# Nanobody mutations against XisI

The target was the XisI protein from Cyanobacteriota.

Target sequence: MDSLDNYYEVIKSILVEYAKLPYAHGKLERKLVIGEDRRNYVLLTVGELKGKRVHSCIVHLEVVGDKIWIHEDGLEDGITDDLLRAGIPQNKIVLGFYLPHIRRYTEFAVN

Starting nanobody, numbered sequentially like the target: QVQLQESGGGLVQAGGSLRLSCAASGNISLIKFIGWYRQAPGKEREFVAAIFRNGYTNYADSVKGRFTISRDNAKNTVYLQMNSLKPEDTAVYYCASGNRDYWGQGTQVTVSS

Co-folded model of the target and the binder:
């Protein structure tokens, strides 16, 4: 199994569990959207809160080359530790929500 | 809070087999994934294998084809079947769920040449 297929199974296996978590407000739900090329993974909040439409991104992961880019991570505890503990090497994760010059001060890949 | 307890370690000859157990205090079917990790003296703890709630399994390259992770929900236990053991598999083995910062005492596996 190549890295793209492995990344797909790991990312999907983690994100489906977050998508199942209930909201206290019954008109909100989470939706997991996976690109057909298995490179983009988006976890959304959708629905209605206090009479207003809600549509926002909780998590956006993108597989670029052999690395997983985290473009958005709004989870309370973050998605990074889940990826590491599930077997994704630290040097294969990019904190894409940081500007490039900040990333070199992290323990993760720069690009 | 689910507590996990490792067991099944021991001394084994190279080429031999061992089966490690990770017994849970709570309902294991509610845990998004459980992983096995190992740490040899003077080295960093490394990933060995994980089993996800949906049944997918992931393995470190160094153990693929030799180790098998499995889950028995009725017994609330995750297993690591280790075959074709090598001296470089010698380590303390730990199981953990999710984003845990604490590690148990682990179970020692020693593979003699």
């Amino acid at each position: 199994m190549d890295s793209l297929d492995n990344y797909y199974e790991v990312i999907k296996s983690i994100l489906v569990e977050y998508a199942k978590l209930p909201y206290a407000h019954g008109k909100l739900e989470r939706k997991l959207v996976i690109g057909e090329d298995r490179r983009n993974y988006v976890l959304l909040t959708v629905g209605e809160l206090k009479g207003k439409r809600v549509h926002s991104c909780i998590v956006h992961l993108e597989v670029v080359g052999d690395k997983i880019w985290i473009h958005e991570d709004g989870l309370e505890d973050g998605i990074t530790d889940d990826l590491l503990r599930a077997g994704i090497p630290q040097n294969k994760i990019v904190l894409g929500f940081y500007l490039p010059h900040i990333r070199r001060y992290t323990e993760f890949a720069v690009n | 809070q689910v507590q996990l307890q490792e067991s099944g370690g021991g001394l084994v000859q190279a080429g031999g087999s061992l089966r490690l157990s990770c017994a849970a205090s709570g309902n294991i079917s509610l845990i998004k994934f459980i992983g096995w990790y190992r740490q040899a003296p003077g080295k960093e703890r490394e990933f060995v294998a994980a089993i996800f709630r949906n049944g997918y399994t992931n393995y470190a390259d160094s153990v693929k084809g030799r180790f098998t992770i499995s889950r028995d929900n009725a017994k609330n236990t995750v297993y690591l079947q280790m075959n074709s053991l090598k001296p470089e598999d010698t380590a303390v083995y730990y199981c953990a769920s999710g984003n845990r910062d604490y590690w148990g005492q682990g179970t020692q596996v020693t593979v003699s040449s």

All structures and outcomes below are a structural model's predictions, plausible but never checked by measurement.

## F33W + N54W

In the starting design, the initial lead, binder Phe33 rested against target Asp82, Arg85 and Ala86, while binder Asn54 hydrogen-bonded to target Ser13. Once F33W + N54W was introduced, the nanobody became a far weaker predicted binder. The model could not place it reliably; either bulky indole may have crowded the interface.

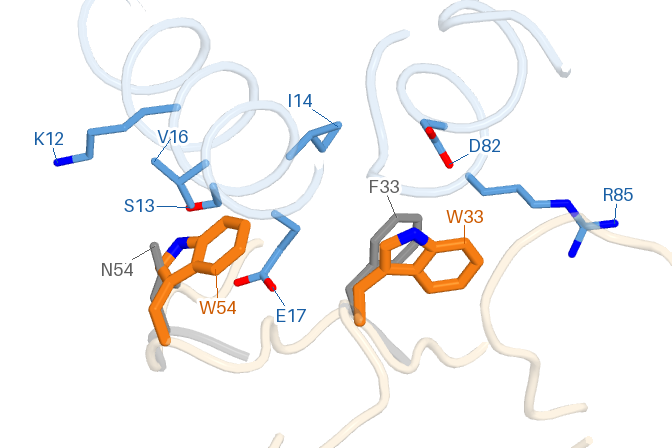
F33W + N54W overlaid on the lead's pose near target Ser13, Asp82 and Arg85, with old side chains gray, new ones orange and target residues blue. In every panel, a dashed line is a polar contact in that particular model; some don't hold up in repeat predictions, and the text doesn't count them.

## K32R + Y56W

Binder Lys32 touched target Glu17 and formed a salt bridge with Asp82; binder Tyr56 met target Glu9 and hydrogen-bonded to Asn6. K32R + Y56W: a much worse binder, by prediction. No dependable pose emerged. Charge and aromaticity were conserved, so shape or hydrogen-bond geometry may have mattered.

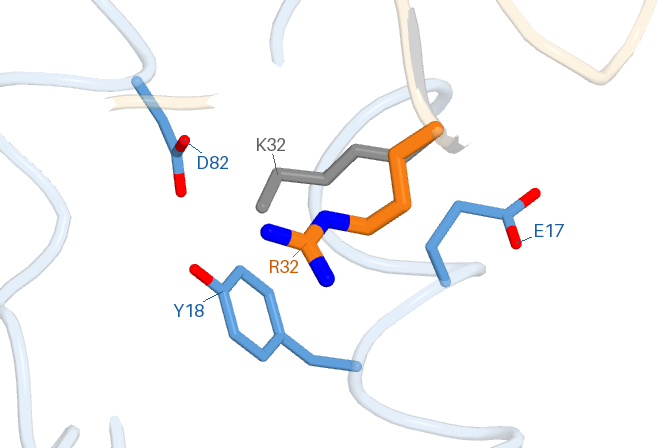
K32R overlaid on the lead's pose near target Glu17, Tyr18 and Asp82.

## F33V + G98L

Binder Phe33 covered target Ala86 and its neighbors, and the backbone of binder Gly98 hydrogen-bonded to target Arg85. For the F33V + G98L variant, the modelled interface bound far worse. Its placement was uncertain. Valine may have underfilled the ring's space, or leucine may have strained CDR3.

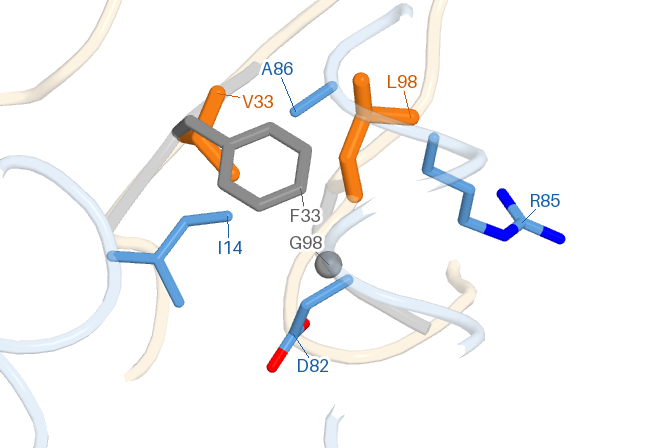
F33V + G98L overlaid on the lead's pose near target Asp82, Arg85 and Ala86.

## Y56I + N58Q

Binder Tyr56 and Asn58 both hydrogen-bonded to target Asn6; Asn58 also touched target Val10 and bonded to the Ala86 backbone. Predicted affinity after Y56I + N58Q stood far below the current lead's. With no trustworthy pose, one could only suspect the missing hydroxyl or glutamine's extra length.

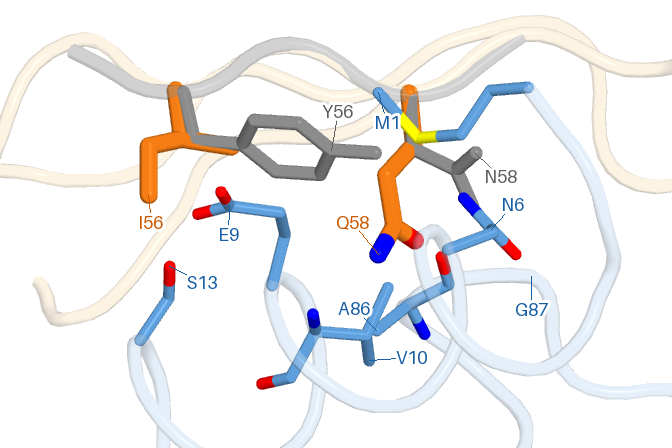
Y56I + N58Q overlaid on the lead's pose near target Asn6, Val10 and Ala86.

## F33E + N58A

Binder Phe33 and Asn58 both contacted target Ala86, through packing and a hydrogen bond respectively. Given F33E + N58A, the model expected greatly diminished binding. The nanobody docked differently, with Glu33 against target Tyr98 and Ala58 against target Tyr105. A carboxylate near target Asp82, or alanine's inability to replace the amide's bonds, could have disfavored the original site.

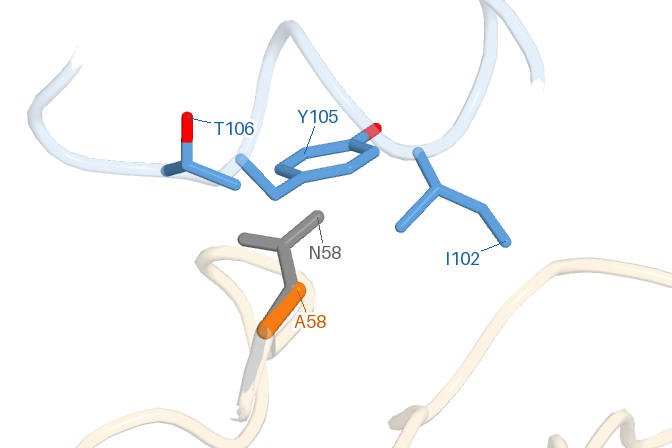
N58A near target Ile102, Tyr105 and Thr106, with the earlier binder overlaid on the candidate's pose.

## F52Y + N58S

Binder Phe52 lay against target Val10, Ser13 and Ala86, while binder Asn58 bridged target Asn6 and Ala86. Under F52Y + N58S, computed affinity moved sharply downward. The pose was unreliable. An added hydroxyl might have suited this largely nonpolar patch poorly, and serine might have been too short to bridge.

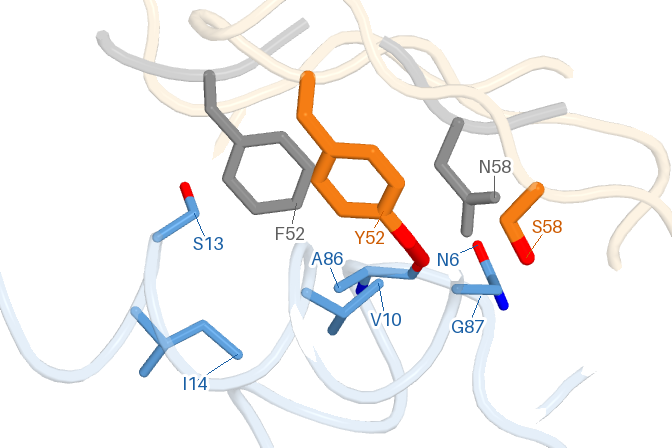
F52Y + N58S near target Asn6, Val10, Ser13 and Ala86.

## R53Y + R100Y

Binder Arg53 formed a salt bridge with target Glu17, despite sitting near Lys20's like charge; binder Arg100 hydrogen-bonded to target Arg85 through its backbone. Once R53Y + R100Y was introduced, the nanobody became a much weaker predicted binder. It found no convincing position, perhaps because tyrosine could not replace the salt bridge.

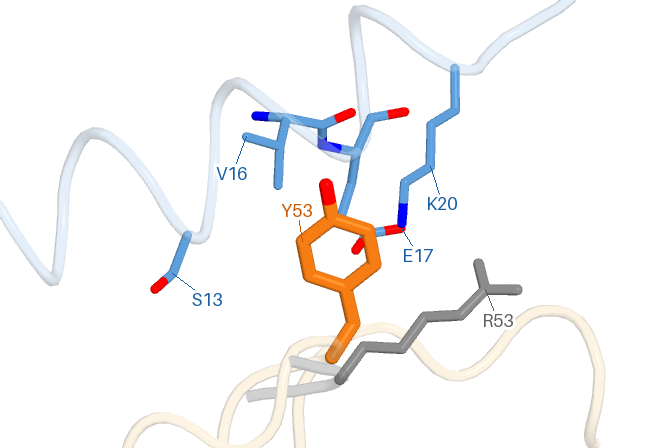
R53Y overlaid on the lead's pose near target Glu17 and Lys20.

## N54D + Y56V

Binder Asn54 and Tyr56 hydrogen-bonded to target Ser13 and Asn6 respectively. N54D + Y56V: a far worse binder in the model. The complex remained unresolved. Aspartate may have been repelled by a helix carrying target Glu9 and Glu17, while valine lacked tyrosine's reach and hydroxyl.

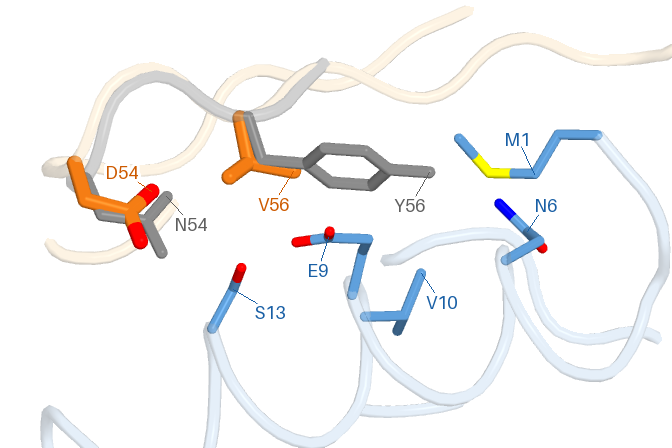
N54D + Y56V overlaid on the lead's pose near target Asn6, Glu9 and Ser13.

## K32H + R100E

Binder Lys32 paired with target Asp82, and binder Arg100's backbone engaged target Arg85. For the K32H + R100E variant, the interface was predicted to bind much worse. No pose was credible. Both mutations removed positive charge, plausibly a handicap against this acidic surface.

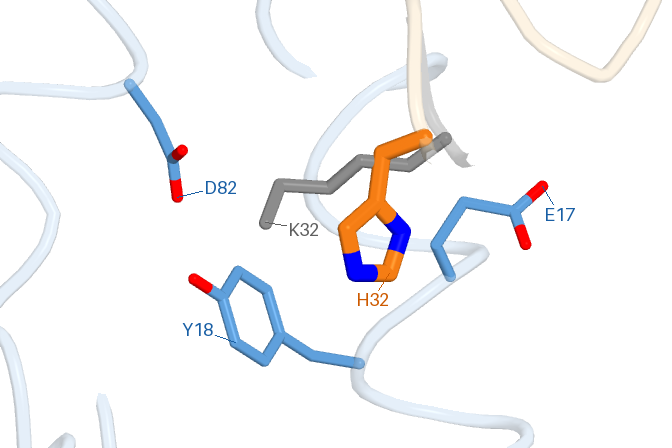
K32H overlaid on the lead's pose near target Glu17, Tyr18 and Asp82.

## G98Q + R100L

Binder Gly98 and Arg100 each made a backbone hydrogen bond to target Arg85. Computed affinity after G98Q + R100L stood far below the current lead's. The model settled on no clear arrangement. As with G98L, the loop may have needed glycine's compactness or flexibility, though neither candidate isolated that change.

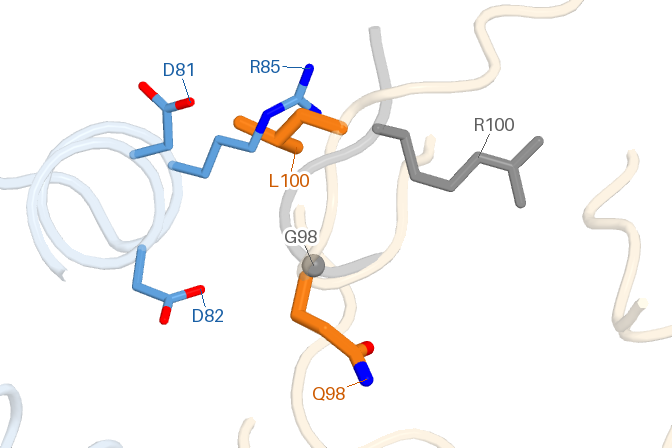
G98Q + R100L overlaid on the lead's pose near target Asp81, Asp82 and Arg85.

## N54S + R100P

Binder Asn54 touched and hydrogen-bonded to target Ser13, while binder Arg100's backbone bonded to target Arg85. Given N54S + R100P, the model expected improved binding, and this candidate became the current lead.

Ser54 kept the hydrogen bond, whereas Pro100 made no persistent target contact. Binder Asn99 gained packing and a backbone hydrogen bond with target Asp82, and binder Tyr56 reached target Val10. Meanwhile, binder Lys32 lost its salt bridge and binder Asn58 its Val10 contact. Proline's constrained backbone may have positioned Asn99 in a way tyrosine, glutamate and leucine could not, although serine could equally have contributed.

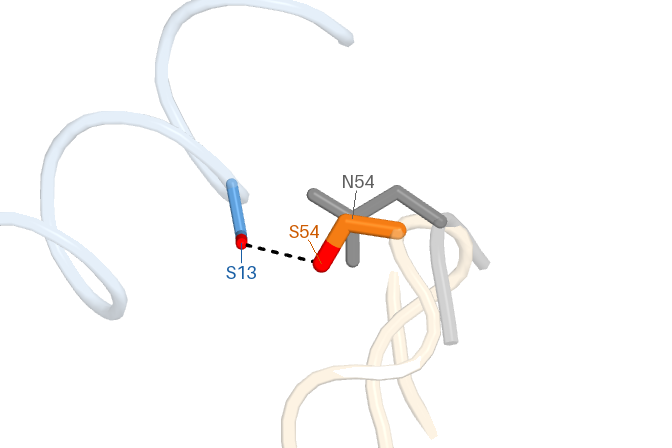
N54S beside target Ser13.

## S54V + D101G

In the new lead, binder Ser54 hydrogen-bonded to target Ser13, and binder Asp101 formed a salt bridge with target Arg85. Under S54V + D101G, predicted affinity moved upward, and both mutations were carried forward with Pro100.

Val54 nestled against Ser13, Gly101 only grazed Arg85, and binder Tyr56 lost target Val10. These contacts did not readily explain the gain. Exposed polar bonds can contribute little because water competes for them, so compact packing or a more relaxed CDR3 might have outweighed their loss.

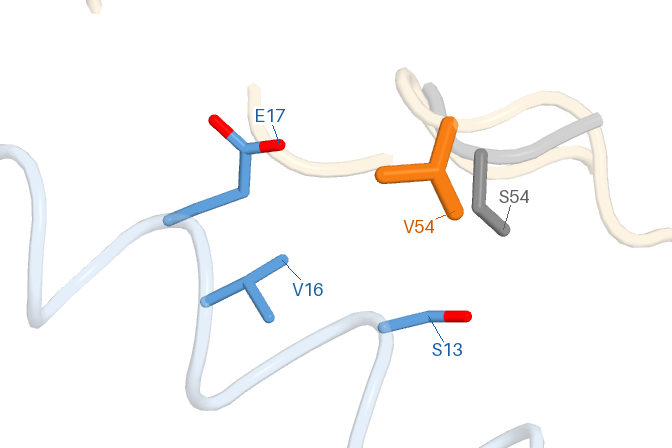
S54V near target Ser13, Val16 and Glu17.

## Y56F + S97G

Binder Tyr56 now touched target Met1 and Glu9 and hydrogen-bonded to Asn6; binder Ser97's backbone bonded to target Arg85. Once Y56F + S97G was introduced, the nanobody became a far weaker predicted binder than the current lead.

Gly97 retained the backbone bond. Phe56 contacted target Glu9 and Val10 but lost Met1 and the Asn6 bond. Binder Lys32, Phe33 and Phe52 also lost contact with target Tyr18, Ile14 and Val10 respectively. The missing hydroxyl or a looser CDR3 may have unsettled the wider interface.

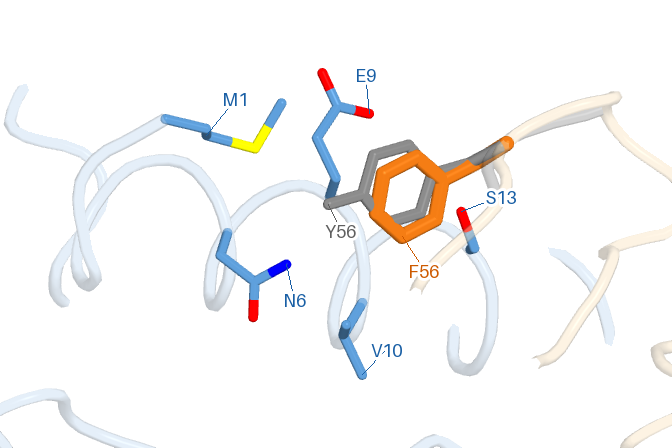
Y56F near target Met1, Asn6, Glu9 and Val10.

## F33A + R53L

Binder Phe33 sat among target Ile14, Asp82, Arg85 and Ala86, and binder Arg53 paired with target Glu17. F33A + R53L: a much worse binder, as modelled. Docking was uncertain, possibly because alanine left a cavity or leucine offered no complementary charge.

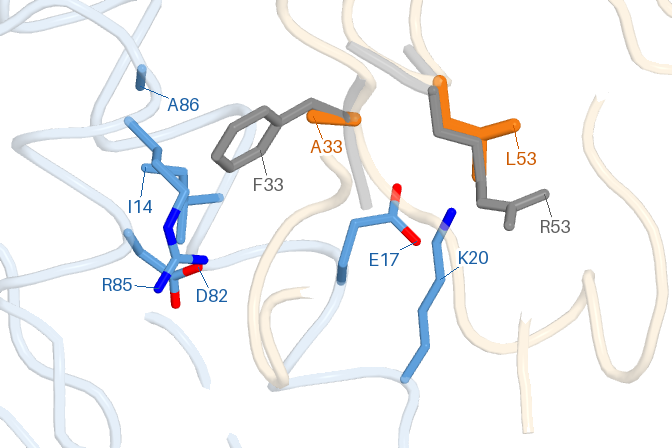
F33A + R53L overlaid on the lead's pose near target Ile14, Glu17 and Ala86.

## Y56R + G101L

Binder Tyr56 engaged target Met1, Asn6 and Glu9, while binder Gly101 merely brushed target Arg85. For the Y56R + G101L variant, the computed interface bound far worse. No reliable complex formed. Arginine may have been a poor substitute for the ring despite nearby Glu9, or leucine may have crowded the loop.

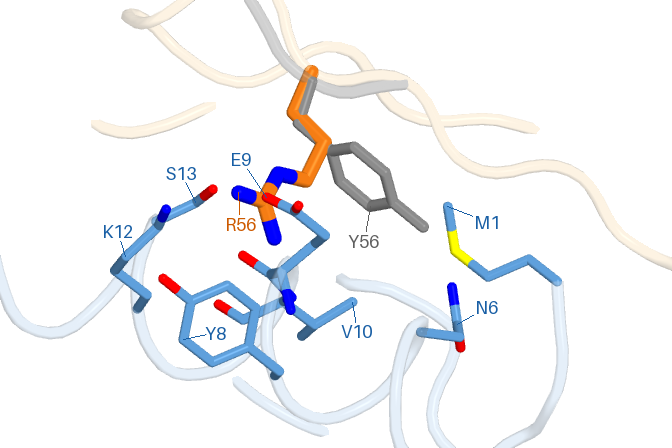
Y56R overlaid on the lead's pose near target Met1, Asn6 and Glu9.

## F33M + G98Q

Binder Phe33 spanned target Ile14 and Ala86, and binder Gly98 lay lightly against target Asp82 and Arg85. Predicted affinity after F33M + G98Q stood far below the current lead's. The pose was again doubtful. Flexible methionine may not have matched a flat ring, or glutamine may have lacked room.

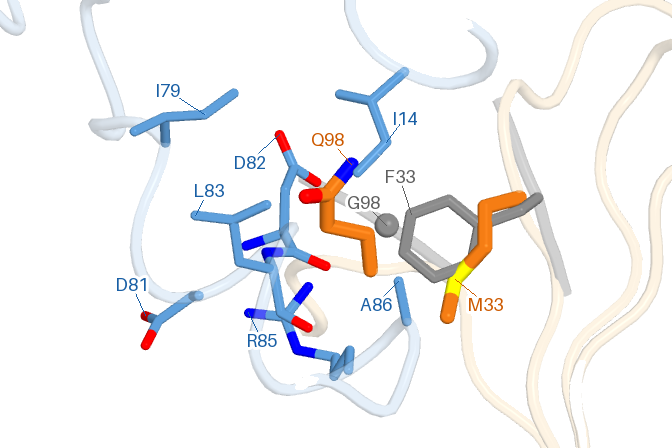
F33M + G98Q overlaid on the lead's pose near target Ile14, Asp82 and Arg85.

## The resulting design

The best design carried N54V + R100P + D101G. It was predicted to bind far better than the start, through a confidently modelled interface.

Final sequence: QVQLQESGGGLVQAGGSLRLSCAASGNISLIKFIGWYRQAPGKEREFVAAIFRVGYTNYADSVKGRFTISRDNAKNTVYLQMNSLKPEDTAVYYCASGNPGYWGQGTQVTVSS

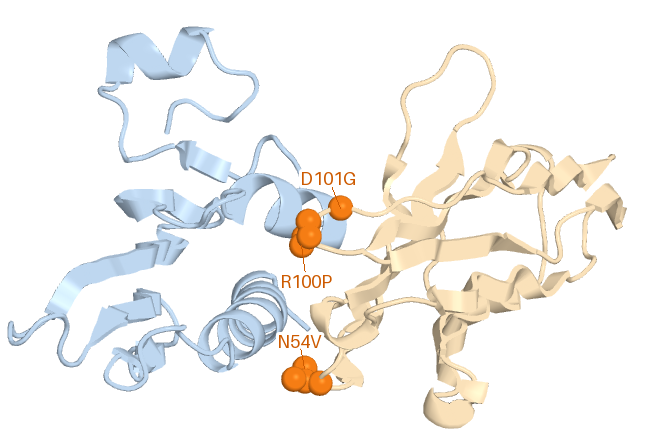
The final complex, target pale blue and binder pale orange, with side chains differing from the start as orange spheres.

## What the predictions favor

The predictions favored phenylalanines at binder positions 33 and 52 over the target patch around Ile14 and Ala86. Around them, binder Lys32 hydrogen-bonded to target Tyr18, binder Arg53 paired with target Glu17, and binder Tyr56 and Asn58 held target Asn6. Position 54 suited a small, uncharged side chain against target Ser13.

Target Arg85 was the hub, met by binder framework residues Tyr37, Phe47 and Trp103, none of them varied, and by CDR3 Ser97 and Asn99. Asn99 also engaged target Asp77, Gly78 and Asp82, in a loop with Gly98, Pro100 and Gly101.

The predictions argued against replacing the aromatics at 33, 52 and 56, changing Asn58, removing the positive charges at 32 and 53, or adding bulk at 54, 98 and 101. Because every mutation was tested in a pair, each preference remains an inference.